The target was a blue (type 1) copper domain-containing protein from Betaproteobacteria, possibly a single domain of a longer chain. The starting design, an 81-residue minibinder with an N-terminal strand followed by three helices, had no well-defined way of sitting on it. Every structure and binding outcome here was predicted by modelling the two chains together, and none was measured.

Target sequence: MQFKPAALTVKRGDRVVWVNRDVVPHNATADKAFASPAIAPGASWATTVSKPGQHAYVCTLHPMMKATLAVK

Starting binder: SVRTVEADDDDEEERSLYRRAYAEIYENYLLGPDAGRRVMRRFYREFRRRGWSKKAVIALFETFAAQDPFFAELIADLAAA

Predicted complex (target, then binder):
């Protein structure tokens, strides 16, 4: 299981949508930047990213499932 | 602009493991709730060994309960342990 892409660069003010195409719930949690609720299979969750920098995030349900969001 | 990230699992072995968990727990529950419970605990340990959190494994089993409500009874016993 993985985030695709595992590294994404966006601009401040962009809206980022996480779409769960898996058959189990996932979330996207970056300690100081954003935290989604559990995203059910087939569902999505979105947030607007405003804090510049590199944000490592994980699915807290599956801690091996990691990615980065770079906000310019 | 709008950008998209997908959460996905292309691992066939892992997807097969989900189907086996459902089937084996179901089959053993037909022999009695204790047998179903023991099999559910076995799969719980296997997913935990693969790095899943307790919450994640319970969430998986809750998707089974959406199809077959008897899973809810077994999940409650596991969560209480």

## Mutant 1

V5L in the binder's strand came with K55I, A56E and A59K in its third helix. The old residues had no reliable contacts to lose. The mutant underperformed the start in silico and remained undocked, leaving no structural explanation.

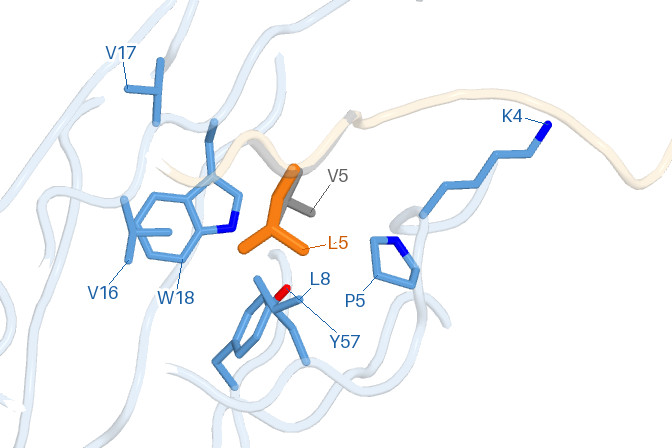
V5L is shown near target L8, V16 and W18, with the old side chain gray, the new one orange and target residues blue. Here and below, any dashes link polar atoms that lie close in one sampled model; the text follows the consensus of the predictions, so the two can differ.

## Mutant 2

V5I, A7R and R15Q altered the strand and first helix, again at positions without dependable contacts. The combination was computed to be unfavorable relative to the start, and no convincing pose emerged.

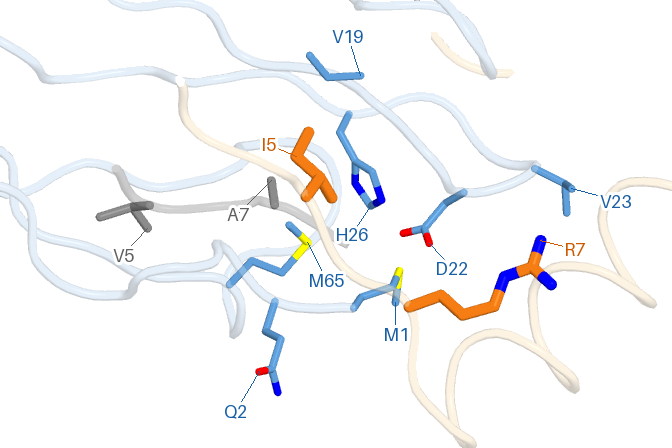
V5I and A7R are shown near target V19, D22 and H26, with the old binder laid onto the new pose.

## Mutant 3

T4H, V5F, E6L and D8S all fell in the still unplaced strand. This mutant also underperformed in silico. Its placement stayed uncertain, and the start remained the running best.

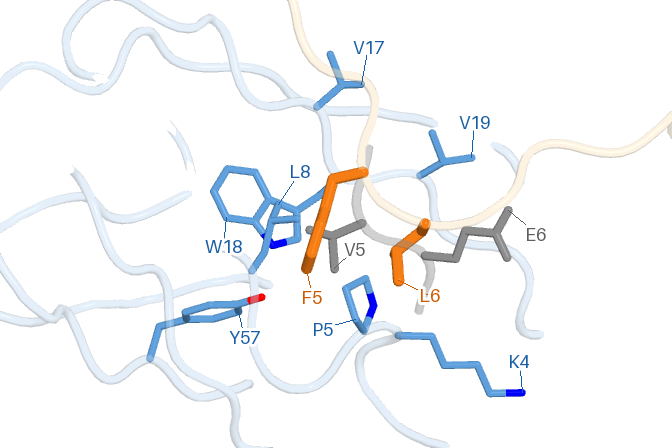
V5F and E6L are shown near target K4, W18 and V19.

## Mutant 4

D8G removed a carboxylate from the strand and Y18F a hydroxyl from the first helix; neither old residue had a known partner. The modelled interface improved, and this became the running best. The binder now docked, with G8 hydrogen-bonded backbone to backbone with target Q2 and F18 resting on target V23 and V24. Glycine may have let the strand approach closely while phenylalanine suited the two valines, but their contributions could not be separated.

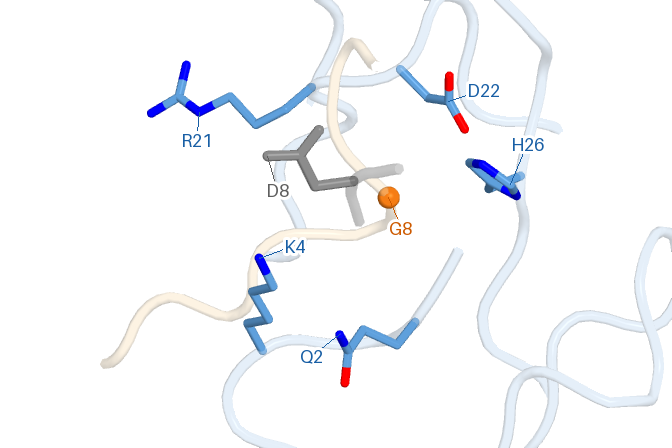
D8G is shown near target Q2, K4 and R21.

## Mutant 5

Next came V5A, D9E, D10L and R50V. Binder V5 had packed against target F3 and W18 while pairing with the backbone of V17 and V19. D9 had formed a salt bridge with target K4, D10 a backbone bond with target R21, and R50 had grazed target M64. The modelled interaction got much weaker, and the defined pose vanished. Trimming V5 plausibly removed a hydrophobic anchor, though the other replacements could share the blame.

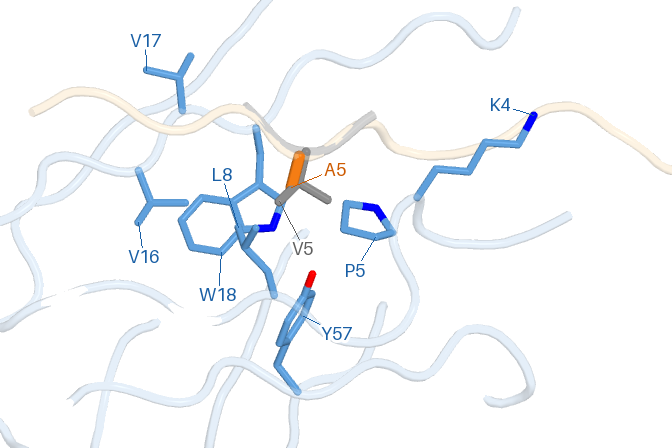
V5A is shown near target L8, V16 and W18.

## Mutant 6

T4E was combined with A56G and T63V. T4 had only brushed target K4, P5, V17 and V19, A56 had packed on target L61 and H62, and T63 had no consistent partner. The mutant far outperformed the running best in silico and replaced it. E4 lay across target V19 and formed a salt bridge with R21, suggesting that glutamate offered both useful reach and complementary charge. G56 and V63 made only glancing contacts, but binder S53 gained a hydrogen bond to the target T60 backbone and packing on P63, so a shift of the helix may also have helped.

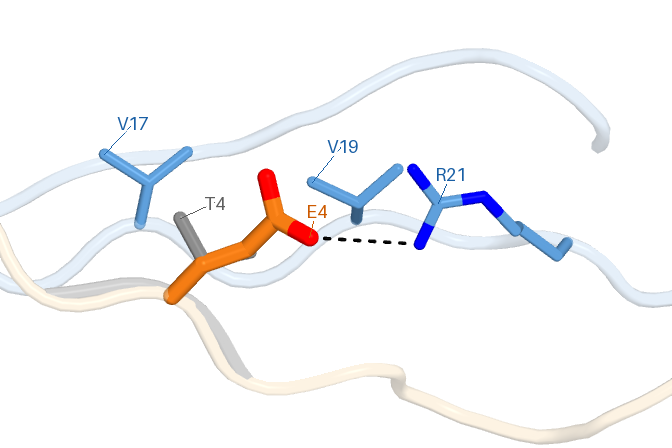
T4E is shown near target V17, V19 and R21.

## Mutant 7

This mutant carried V2E, E6D, L60S and Q67R. V2 had packed on target R15, E6 had paired with the target K4 backbone and salt-bridged R21, L60 had touched target V24, and Q67 had no regular contact. The set was expected to enhance affinity and was carried forward. E2 formed a salt bridge with target R15 and packed on V17, while D6 kept both polar links and S60 still met target V24. Binder D10 also gained a salt bridge with target K4. Better charge matching along the strand seemed the likeliest reason.

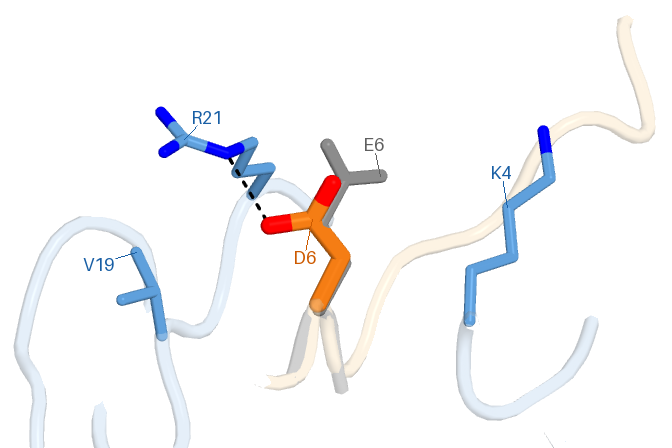
E6D is shown near target K4, V19 and R21.

## Mutant 8

R3H, V5I and A7I were joined by F18G. R3 had packed on target L8 and V10 and bonded to the T9 backbone, V5 had met target F3 and W18, A7 target F3 and H26, and F18 target V23 and V24. The modelled interface deteriorated. Both isoleucines touched more of the target, but H3 traded the bond to target T9 for one to D14, and G18 no longer reached the valines. Those losses may have outweighed the added packing.

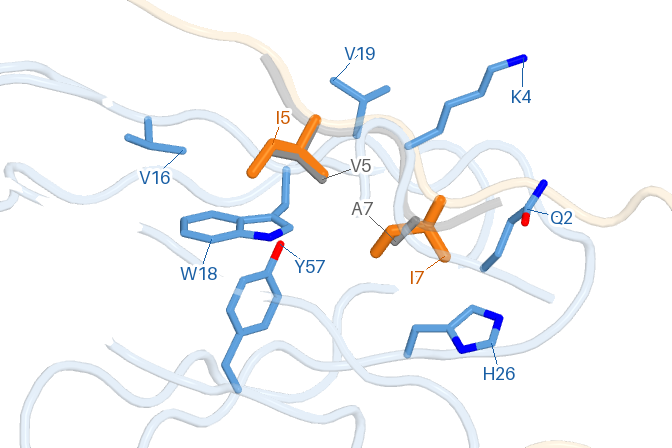
V5I and A7I are shown near target W18, V19 and H26.

## Mutant 9

The replacements were R3E, D9H, F18Y and A59G. R3 and F18 sat as before, D9 had packed on and hydrogen-bonded to target M1, and A59 had skimmed target P25 and L61. Together they were computed to be unfavorable. E3 kept its packing and strand pairing but lost the bond to target T9, H9 left target M1 for K4, and Y18 stayed on the valines. The missing hydrogen bonds offered a possible explanation.

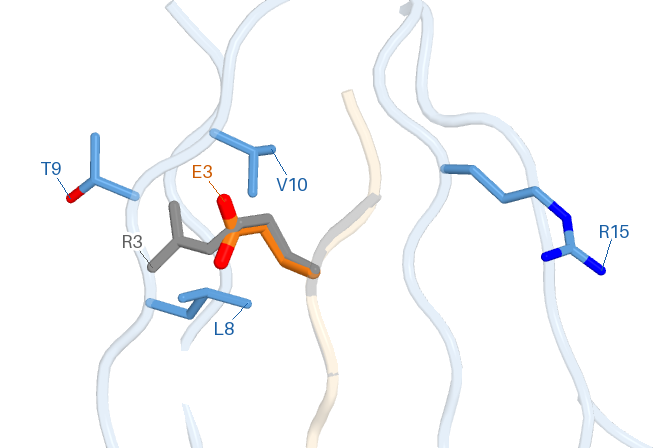
R3E is shown near target L8, T9 and V10.

## Mutant 10

E4L replaced the glutamate that touched target V19 and R21, and A59P the alanine lying lightly against target P25 and L61. The pair was expected to reduce affinity sharply, and the binder no longer docked reliably. Leucine cannot form a salt bridge and proline tends to break helices, so either could have been responsible.

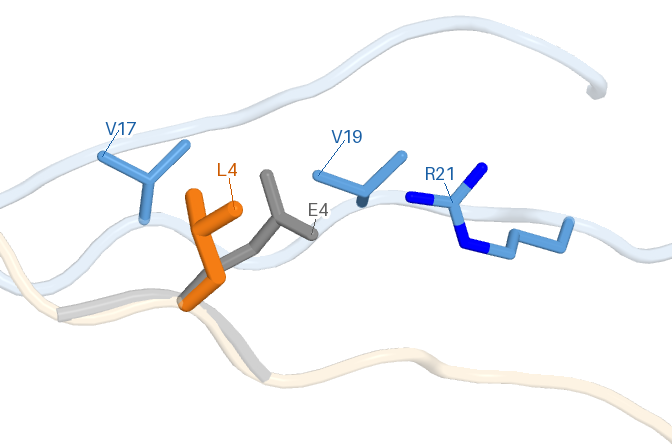
E4L is shown near target V17, V19 and R21.

## Mutant 11

R15I, F18Y, G51E and S60R were made together. Binder R15, F18 and S60 had shared the target's V23–V24 patch, and G51 had just reached target P63 and M64. The mutant underperformed badly in silico, with no trustworthy pose. Y18 had docked in mutant 9, so suspicion fell more on the others, such as an arginine placed against a nonpolar patch.

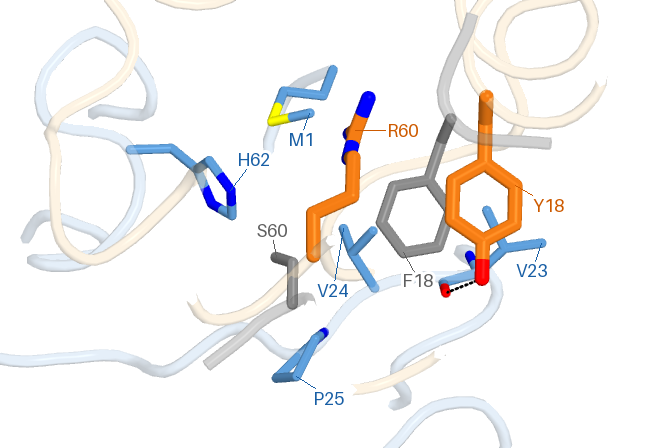
S60R and F18Y are shown near target V23, V24 and P25.

## Mutant 12

D9H returned with E14R and F18I. D9 had bonded to target M1, E14 had grazed it, and F18 had covered target V23 and V24. The modelled interaction got weaker. H9 paired with the target Q2 backbone, R14 gained a salt bridge with target D22, and I18 kept the valine contacts. However, binder D6 and D10 lost their salt bridges to target R21 and K4, which may have offset those gains.

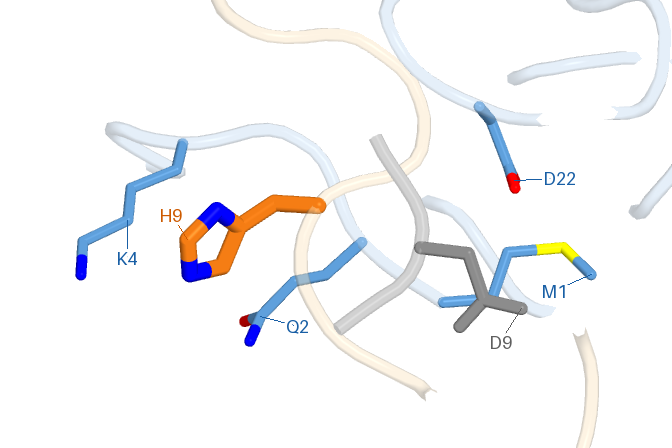
D9H is shown near target M1, Q2 and K4.

## Mutant 13

A7V, R50Y and A59V introduced larger hydrophobic groups. A7 had packed on target F3 and H26 and paired with V19, while R50 had lightly met target M64, and A59 target P25 and L61. The modelled interface deteriorated severely and the pose became uncertain. The cause was unclear, since the still larger I7 had docked in mutant 8.

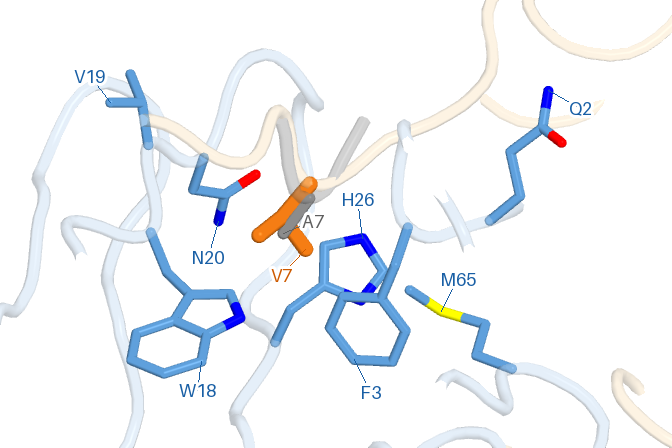
A7V is shown near target F3, W18 and H26.

## Mutant 14

D9A and D11S removed two acids where the strand turned toward the first helix. D9 had bonded to target M1, which D11 had only brushed. This mutant outperformed the running best in silico and took its place. A9 paired with the backbone of target M1 and Q2 and packed on K4, while S11 packed on target M1 and hydrogen-bonded to D22. Binder D10 and R15 gained bonds to the backbone of target M1 and R21, respectively, although D6 lost its salt bridge. Small neutral residues probably let the pairing extend and eased repulsion near target D22.

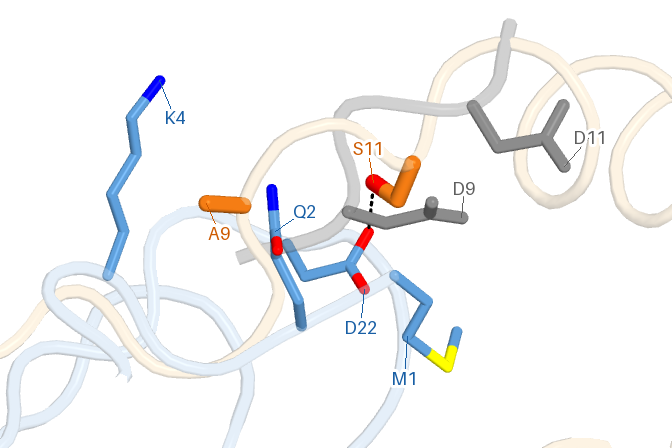
D9A and D11S are shown near target M1, Q2, K4 and D22.

## Mutant 15

E2D shortened the acid that packed on target R15 and V17 and salt-bridged the former, while A59F enlarged a residue just touching target P25. The modelled interaction was essentially unchanged, and the running best stood. D2 kept the salt bridge and F59 reached target A38 and L61, but binder S1 lost its bonds to target D14 and R15. Gains and losses may have cancelled.

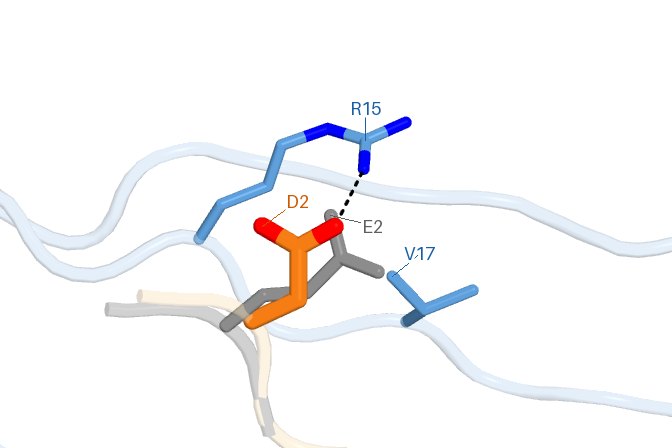
E2D is shown near target R15 and V17.

## Mutant 16

E2L and E14K replaced the salt-bridge partner of target R15 and a glutamate packed on target M1. The pair was computed to be unfavorable. Both new side chains kept their packing, but the salt bridge disappeared, as did the bond from binder R15 to target R21. Given that aspartate had been tolerated, position 2 seemed to prefer an acid, although K14 may have contributed.

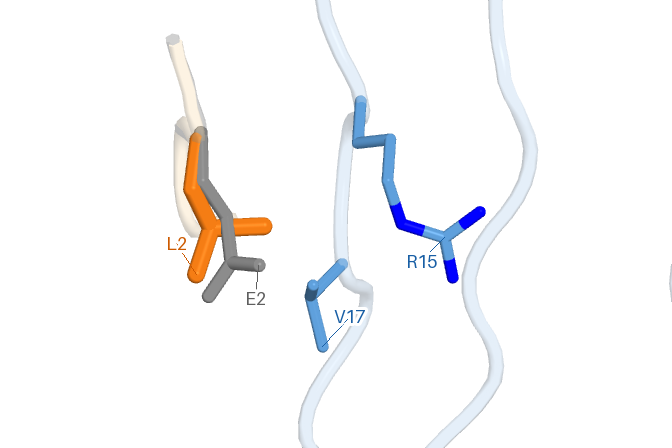
E2L is shown near target R15 and V17.

## Mutant 17

A9F was paired with S60K. A9 had bonded to the backbone of target M1 and Q2 and packed on K4, and S60 had touched target V24. A large reduction in affinity was predicted, and no dependable pose remained. Phenylalanine may have crowded the strand pairing. Lysine was suspect too: designs with leucine or serine at 60 had docked, but the one with arginine had not.

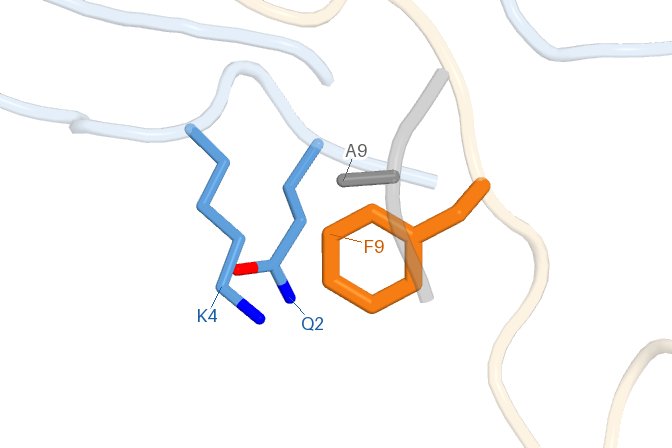
A9F is shown near target Q2 and K4.

## Mutant 18

D6Y came with D10S, E14M and S60A. D6 had paired with the target K4 backbone, D10 had engaged target M1, Q2 and K4, E14 had packed on target M1, and S60 on target V24. The modelled interface deteriorated greatly, though the binder stayed docked. Y6 took up contacts with target V19 and R21 while binder E4 lost both, suggesting that the ring displaced it. S10 bonded to target D22 but gave up all of D10's links, M14 hardly reached target M1, and A60 kept its packing. The two lost salt bridges probably mattered.

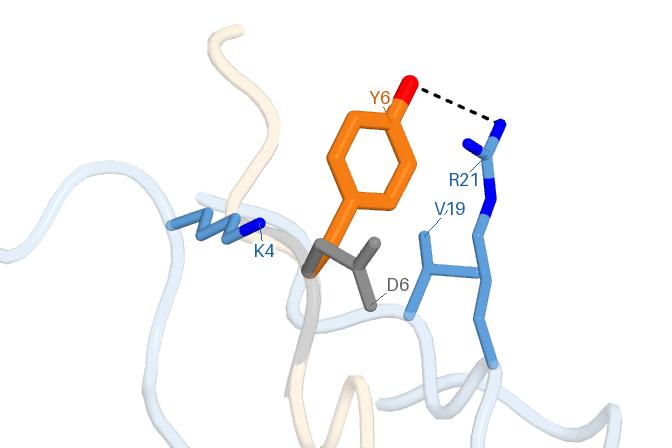
D6Y is shown near target K4, V19 and R21.

## The resulting design

The best design overall was mutant 14, which accumulated the replacements from mutants 4, 6, 7 and 14. It far outperformed the start in silico and had a confidently predicted interface.

Final binder: SEREVDAGADSEEERSLFRRAYAEIYENYLLGPDAGRRVMRRFYREFRRRGWSKKGVIASFEVFAARDPFFAELIADLAAA

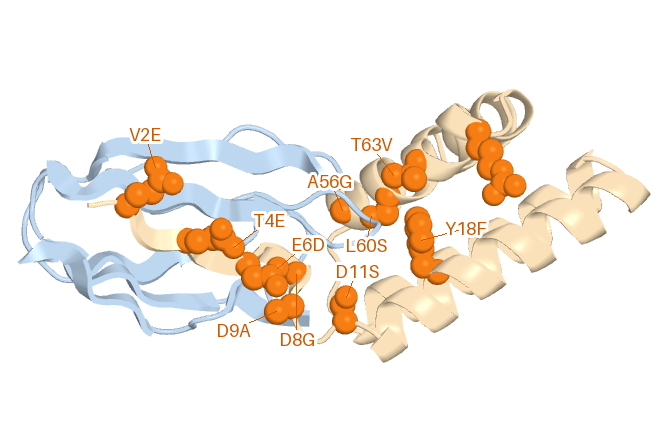
The whole final complex is shown with the target pale blue, the binder pale orange and side chains that differ from the start as orange spheres.

## What the predictions favored

The predictions favored a binder strand pairing with the target's backbone on both sides, along M1–K4 and R15–V19. Acids at binder positions 2, 4 and 10 matched target R15, R21 and K4. Between them, binder R3 packed on target L8 and V10, V5 on target F3 and W18, and A7 on target F3. Small neutral residues suited positions 8, 9 and 11, where the chain passed the target's N-terminus.

A second, largely nonpolar surface supported the strand. Binder R15, F18, W52 and S60 covered target V23 and V24, while S53 and K55 held the target's T60–P63 loop.

The models argued against removing the matched acids, shrinking V5 or F18, putting rings at 6 or 9, proline at 59, or long basic side chains at 60. Since every mutant combined several replacements, these preferences remained inferences rather than isolated effects.